# Shaping a nanobody against ribosome-binding factor A

The target is ribosome-binding factor A: MPKTLRSGRLNEEIMREVSDIVKNGMKDPRISQMTSVLRAEVTRDLSFAKVYVSVYGDEAARKDTLEALVAARGYIRSELAKRLSLRRVPALIFVMDDSIEYAIHMSKLIDDVIQDDQHEEE

The binder starts as this nanobody: QVQLQESGGGLVQPGGSLRLSCAASGSIPIVNIMGWYRQTPGNQRELVATIDDLDIPDYADSLKGRFTISRENAENTVYLQMNSLKPEDTAIYYCKYSAFDEGYDEIAYWGQGTQVTVSS

A model of the two together, with the target as the first chain:
Amino acid sequence: MPKTLRSGRLNEEIMREVSDIVKNGMKDPRISQMTSVLRAEVTRDLSFAKVYVSVYGDEAARKDTLEALVAARGYIRSELAKRLSLRRVPALIFVMDDSIEYAIHMSKLIDDVIQDDQHEEE
Amino acid sequence: QVQLQESGGGLVQPGGSLRLSCAASGSIPIVNIMGWYRQTPGNQRELVATIDDLDIPDYADSLKGRFTISRENAENTVYLQMNSLKPEDTAIYYCKYSAFDEGYDEIAYWGQGTQVTVSS
């Protein structure tokens, strides 16, 4: 039997199952159809799992989706427990993730640094 | 910041009962877990029970059925009802509060501990 030596495997399982629950198991109209679960990070003692979500849409859609997910934490946690057979099911923390915006920003910063290096070093 | 006030420990005979309480005050994030851990000399603290803000409990396997955790969210107080106490339940019982803040940092606070002694 494989041992879970890295929290990364459990993180991926939680990400997949929460994504499925949100996409296929929830009826709350506040949840945008353009919601994605990007990743999960579980604490080593299984107390909490941060679930990073992205909502394609405006700030109102992002806020409404987050509020709906927070309100449904108990339902989502119960469904997660059924699917993963965990001894402890972590409390869920939903985090709006803007990593696409961050990646675009970091790409611009890297470009700026390369230009500065050309002026200073070469 | 969170401050914890514990009470309810003491001396009890085997088979007896005790009820511990822990009240949390201060800036309390919506998603949080409160619970009880216990420690004997020379050992690490071990989980007894936790309960989150949705009243979903979690228990150490060996203590299921004898201990019950409950929560009063309006007062941010958790209780541990300990029944059918055995000498091996003798320990210092610590209340723990934990949460994640918006900065993605784990925050945890421990109570000062309350002694539970089970002896004939």

The site spans strands, a helix and loops of the target. Its strand residues F48 and I93 meet the binder's V31 and F100, while its helical R73 and R77 and loop residue R88 form salt bridges with the binder's D53, D52 and D58, respectively.

All structures and outcomes here are computed rather than measured, so read every effect on binding as a prediction. Each variant is made from, and compared with, the best design so far, called the template. Numbering is sequential along each chain, not by an antibody scheme.

## 1. Positions 54 and 56

In CDR2, binder L54 rests against target R73, and binder I56 against target R77. Can you tell whether L to E at position 54, together with I to E at position 56, improves or worsens binding?

The pair worsens predicted binding greatly, so the template stays. The variant cannot be placed reliably on the target. Two more carboxylates may overcrowd an already acidic loop, but neither mutation can be blamed individually.

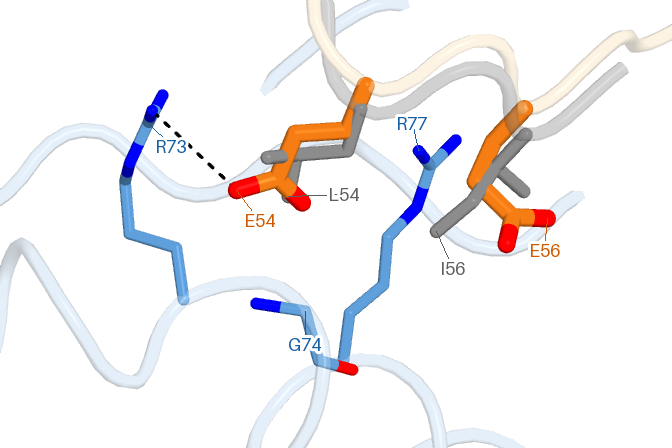
L to E at position 54 and I to E at position 56, with old side chains gray, new ones orange, and target R73, G74 and R77 blue. These views use one predicted model apiece and draw its polar contacts as dashes; the discussion ignores those that don't recur across predictions.

## 2. Position 31

Binder V31, in CDR1, touches target F48, R73 and I93. Does V to I at position 31 leave binding intact?

Yes, predicted binding is essentially untouched, and the template keeps valine. Isoleucine still meets R73 and I93 but loses F48, so its extra carbon seems to buy nothing.

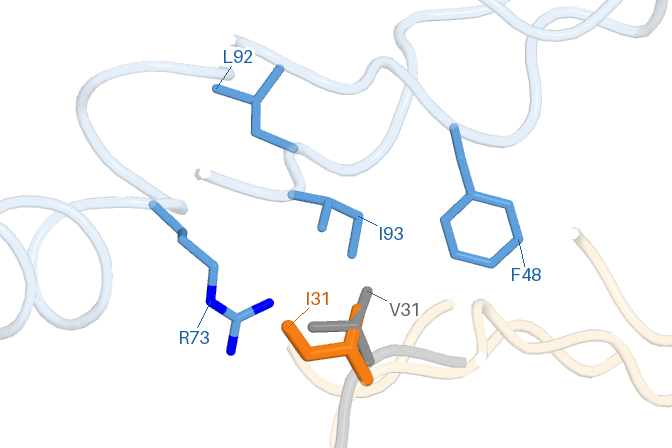
V to I at position 31 near target F48, R73, L92 and I93, with the old binder laid onto the new pose.

## 3. Position 106

Binder E106, in CDR3, only grazes target T43. What does E to D at position 106 do to binding?

It weakens predicted binding and is dropped. The shorter acid leaves the modelled placement uncertain, which so faint an original contact does not explain.

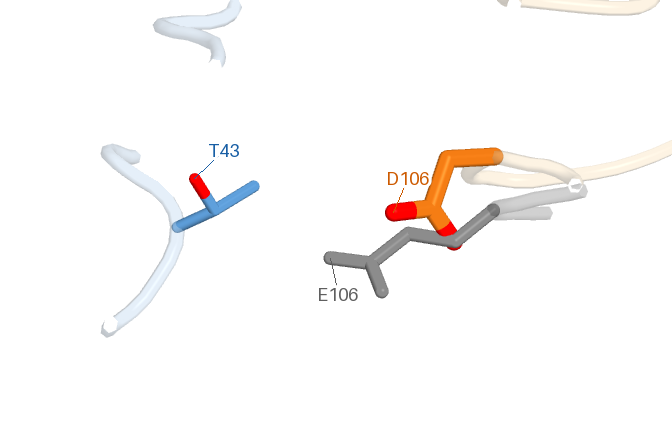
E to D at position 106 near target T43, with the variant laid onto the template's pose.

## 4. Position 98

Binder S98, in CDR3, brushes target F48. Does S to R at position 98 improve or worsen binding?

It improves predicted binding, and this variant becomes the template. Arginine forms a salt bridge with target D45, hydrogen-bonds to target S47 and lies against F48. Its long stem and charged tip probably reach partners that serine cannot, outweighing a lost contact between binder I56 and target R77.

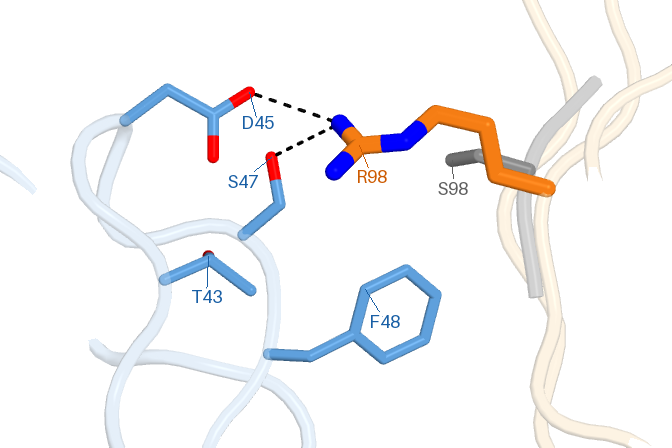
S to R at position 98, with target T43, D45, S47 and F48.

## 5. Position 58

Binder D58, in CDR2, leans on target R88 and forms a salt bridge with it. Does D to Y at position 58 leave binding intact?

Yes, and the prediction improves, so Y58 joins the template. Tyrosine lies against R88 and hydrogen-bonds to target R87. A broad ring suits arginine's flat charged group, which may more than repay the lost salt bridge.

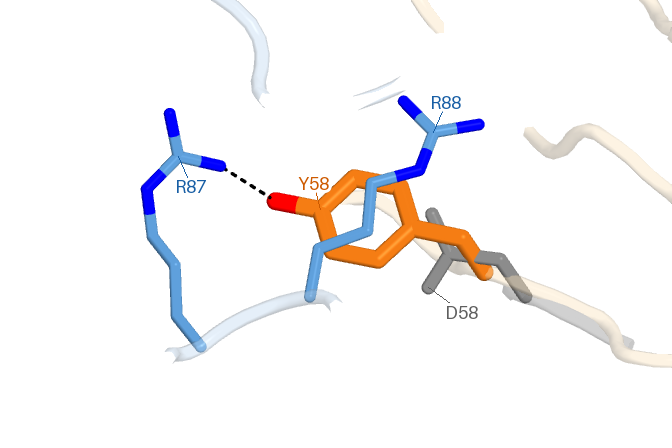
D to Y at position 58, with target R87 and R88.

## 6. Positions 52, 54 and 104

Binder D52 pairs with target R77, and binder L54 now skims target R73, G74 and R77. Binder Y104 touches target I93 and V95 and makes a backbone hydrogen bond to target K50. What do D to S at position 52, L to R at position 54 and Y to L at position 104 do to binding?

They weaken predicted binding severely and are discarded. No dependable arrangement emerges. Removing a salt bridge, adding positive charge beside arginines and losing an aromatic ring could each contribute.

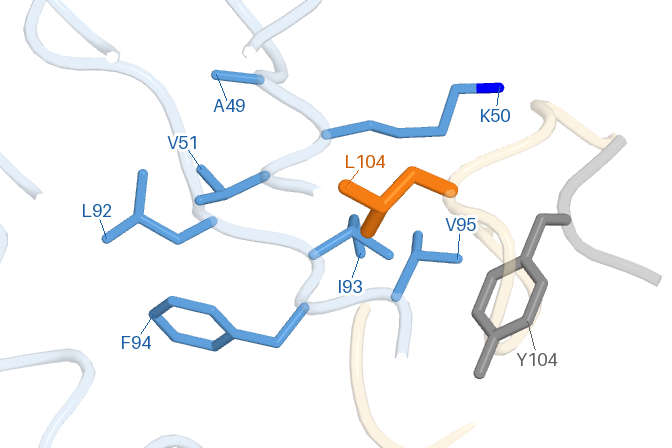
Y to L at position 104 near target K50, I93 and V95, with the variant laid onto the template's pose.

## 7. Position 30

Binder I30, in CDR1, makes glancing contact with target R73. Can you tell whether I to P at position 30 improves or worsens binding?

Neither; it looks neutral in the prediction, and the template stays. Proline has no lasting target contact, suggesting that isoleucine contributes little.

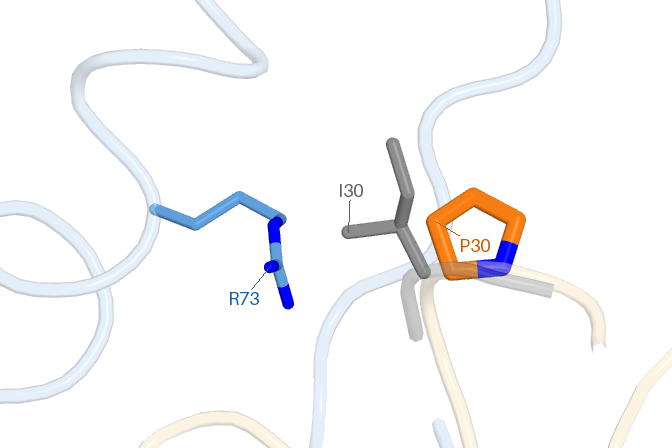
I to P at position 30, with target R73.

## 8. Positions 30, 33 and 54

Binder I33 sits against target S47 and F48, while binder I30 and L54 only brush the target's helix. Do I to P at position 30, I to V at position 33 and L to E at position 54 leave binding intact?

Yes, and they improve predicted binding, so all three enter the template. P30 has no steady partner, and V33 keeps F48. E54 lies along target R73, hydrogen-bonds to the backbone of target G74 and forms a salt bridge with target R77. An acid plausibly suits this basic helix, though no variant isolates its effect. Variant 1 evidently does not rule out glutamate here.

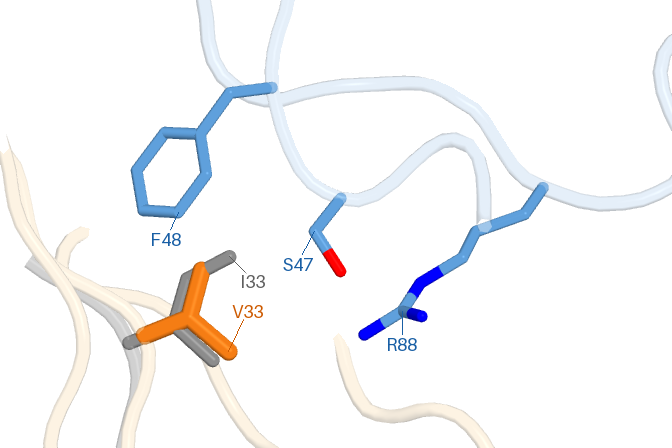
I to V at position 33, with target S47, F48 and R88.

## 9. Position 50

Binder T50, in CDR2, hydrogen-bonds to target R88. What does T to E at position 50 do to binding?

Nothing notable; predicted binding holds steady, and threonine stays. Glutamate gains a salt bridge with R88 but sits near target D45, while binder R98 now lies close to R88. These like-charge pairs may cancel the gain.

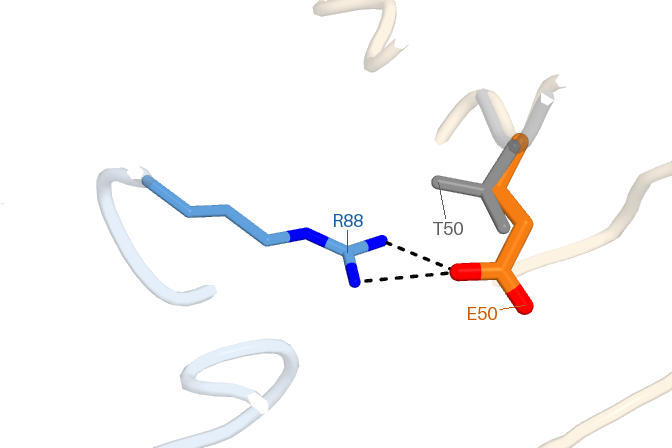
T to E at position 50, with target R88.

## 10. Position 33

Binder V33, in CDR1, rests on target F48. Does V to K at position 33 improve or worsen binding?

It worsens predicted binding sharply, so valine stays. Lysine keeps F48 and hydrogen-bonds to both the backbone and side chain of target S47, but brings its charge near target R88. Repulsion likely outweighs the added bonds.

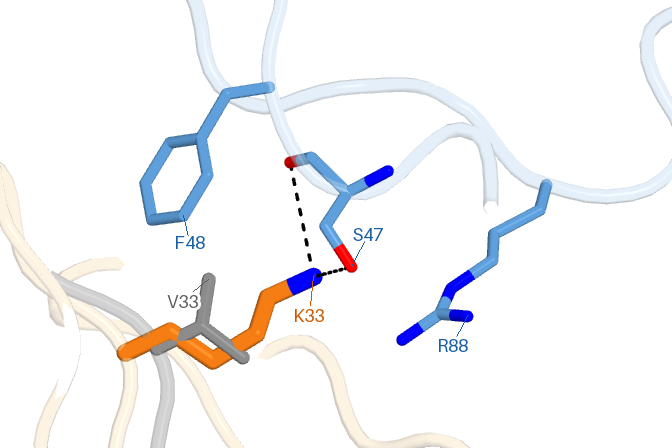
V to K at position 33, with target S47, F48 and R88.

## 11. Position 58

Binder Y58 hydrogen-bonds to target R87 and lies against target R88. Does Y to G at position 58 leave binding intact?

No, it badly impairs predicted binding and is dropped. Glycine holds neither contact, supporting the idea that a side chain against R88 matters. It may also loosen the backbone.

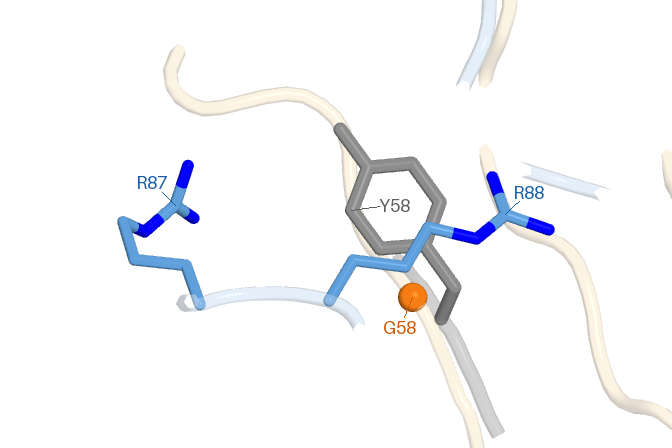
Y to G at position 58, with target R87 and R88.

## 12. Position 100

Binder F100, in CDR3, nestles against target F48, K50 and I93. What does F to Y at position 100 do to binding?

Predicted binding holds steady, and the template keeps phenylalanine. Tyrosine meets the same residues, so the ring apparently does the work and the hydroxyl adds little.

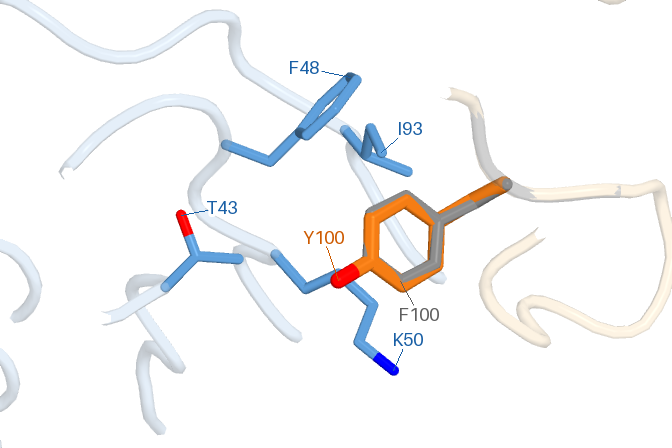
F to Y at position 100, with target T43, F48, K50 and I93.

## 13. Positions 28 and 103

Neither binder I28, in CDR1, nor G103, in CDR3, consistently touches the target. Can you tell whether I to L at position 28, with G to N at position 103, improves or worsens binding?

The pair improves predicted binding, and both join the template. Neither new residue has a steady target partner, so contacts do not explain the gain. An effect on loop shape from either mutation is possible.

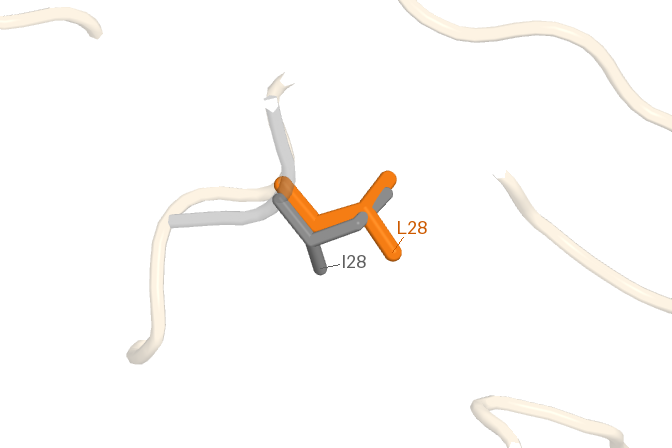
I to L at position 28, with no target residue close enough to draw.

## 14. Position 107

Binder I107, in CDR3, has no regular contact with the target. Does I to L at position 107 leave binding intact?

Yes, computed binding is essentially unchanged, and isoleucine stays. Leucine does not engage the target either, which probably makes these similar side chains interchangeable.

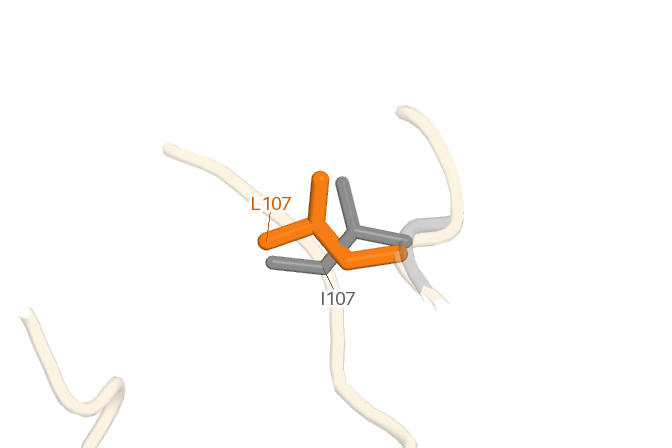
I to L at position 107, with no target residue near enough to show.

## 15. Position 58

In the current template, binder Y58 lies against target R88, without its earlier bond to target R87. What does Y to R at position 58 do to binding?

It weakens predicted binding, so tyrosine stays. Arginine hydrogen-bonds to the backbones of target D45 and L46 and still touches R88, but binder T50 loses its bond to R88. That loss and the adjacent positive charges probably cost more than the new bonds return.

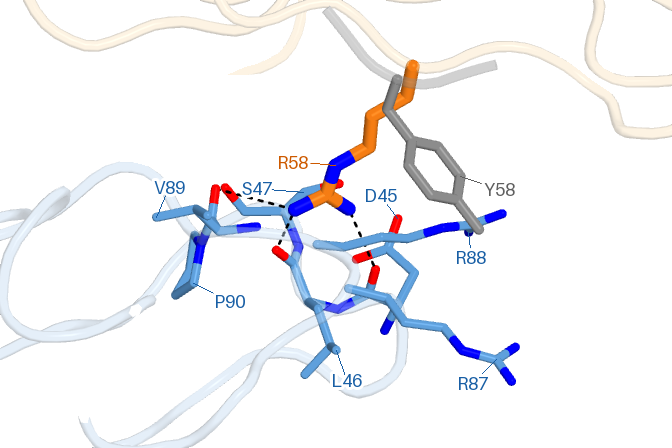
Y to R at position 58, with target D45, L46, R87, R88 and their neighbors.

## What the predictions favor

The best design is variant 13, predicted to bind far better than the start: QVQLQESGGGLVQPGGSLRLSCAASGSLPPVNVMGWYRQTPGNQRELVATIDDEDIPYYADSLKGRFTISRENAENTVYLQMNSLKPEDTAIYYCKYRAFDENYDEIAYWGQGTQVTVSS

It carries L28, P30, V33, E54, Y58, R98 and N103, and its interface is modelled with confidence.

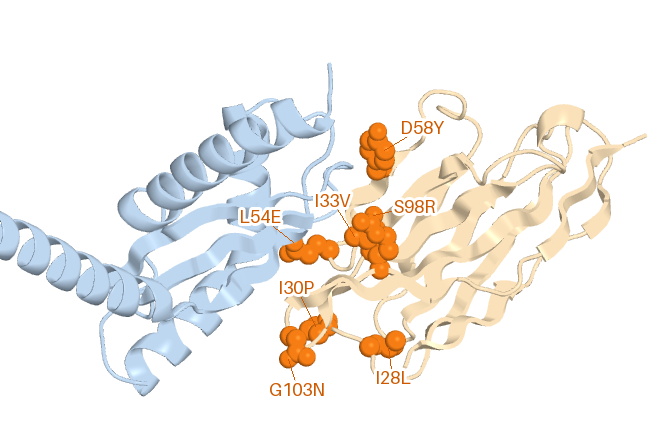
The final complex, with the target pale blue, the binder pale orange and side chains that differ from the start as orange spheres.

The predictions favor nonpolar cover for the target's strands: modest aliphatic side chains at binder positions 31 and 33 and an aromatic ring at 100 around target F48, with binder Y104 over target I93 and V95. They favor acids at binder positions 52, 53 and 54, facing target R73 and R77. At the target's loops, they favor arginine at binder position 98 to reach target D45 and S47, and tyrosine at 58 against target R88, which also takes a hydrogen bond from binder T50. Binder L28 and N103 are favored as a pair, for reasons the contacts do not reveal.

They disfavor positive charge near target R88 from binder positions 33 or 58, even when it adds hydrogen bonds. They also argue against removing the side chain at binder position 58, shortening the acid at 106, placing glutamates at both 54 and 56, or combining S52, R54 and L104.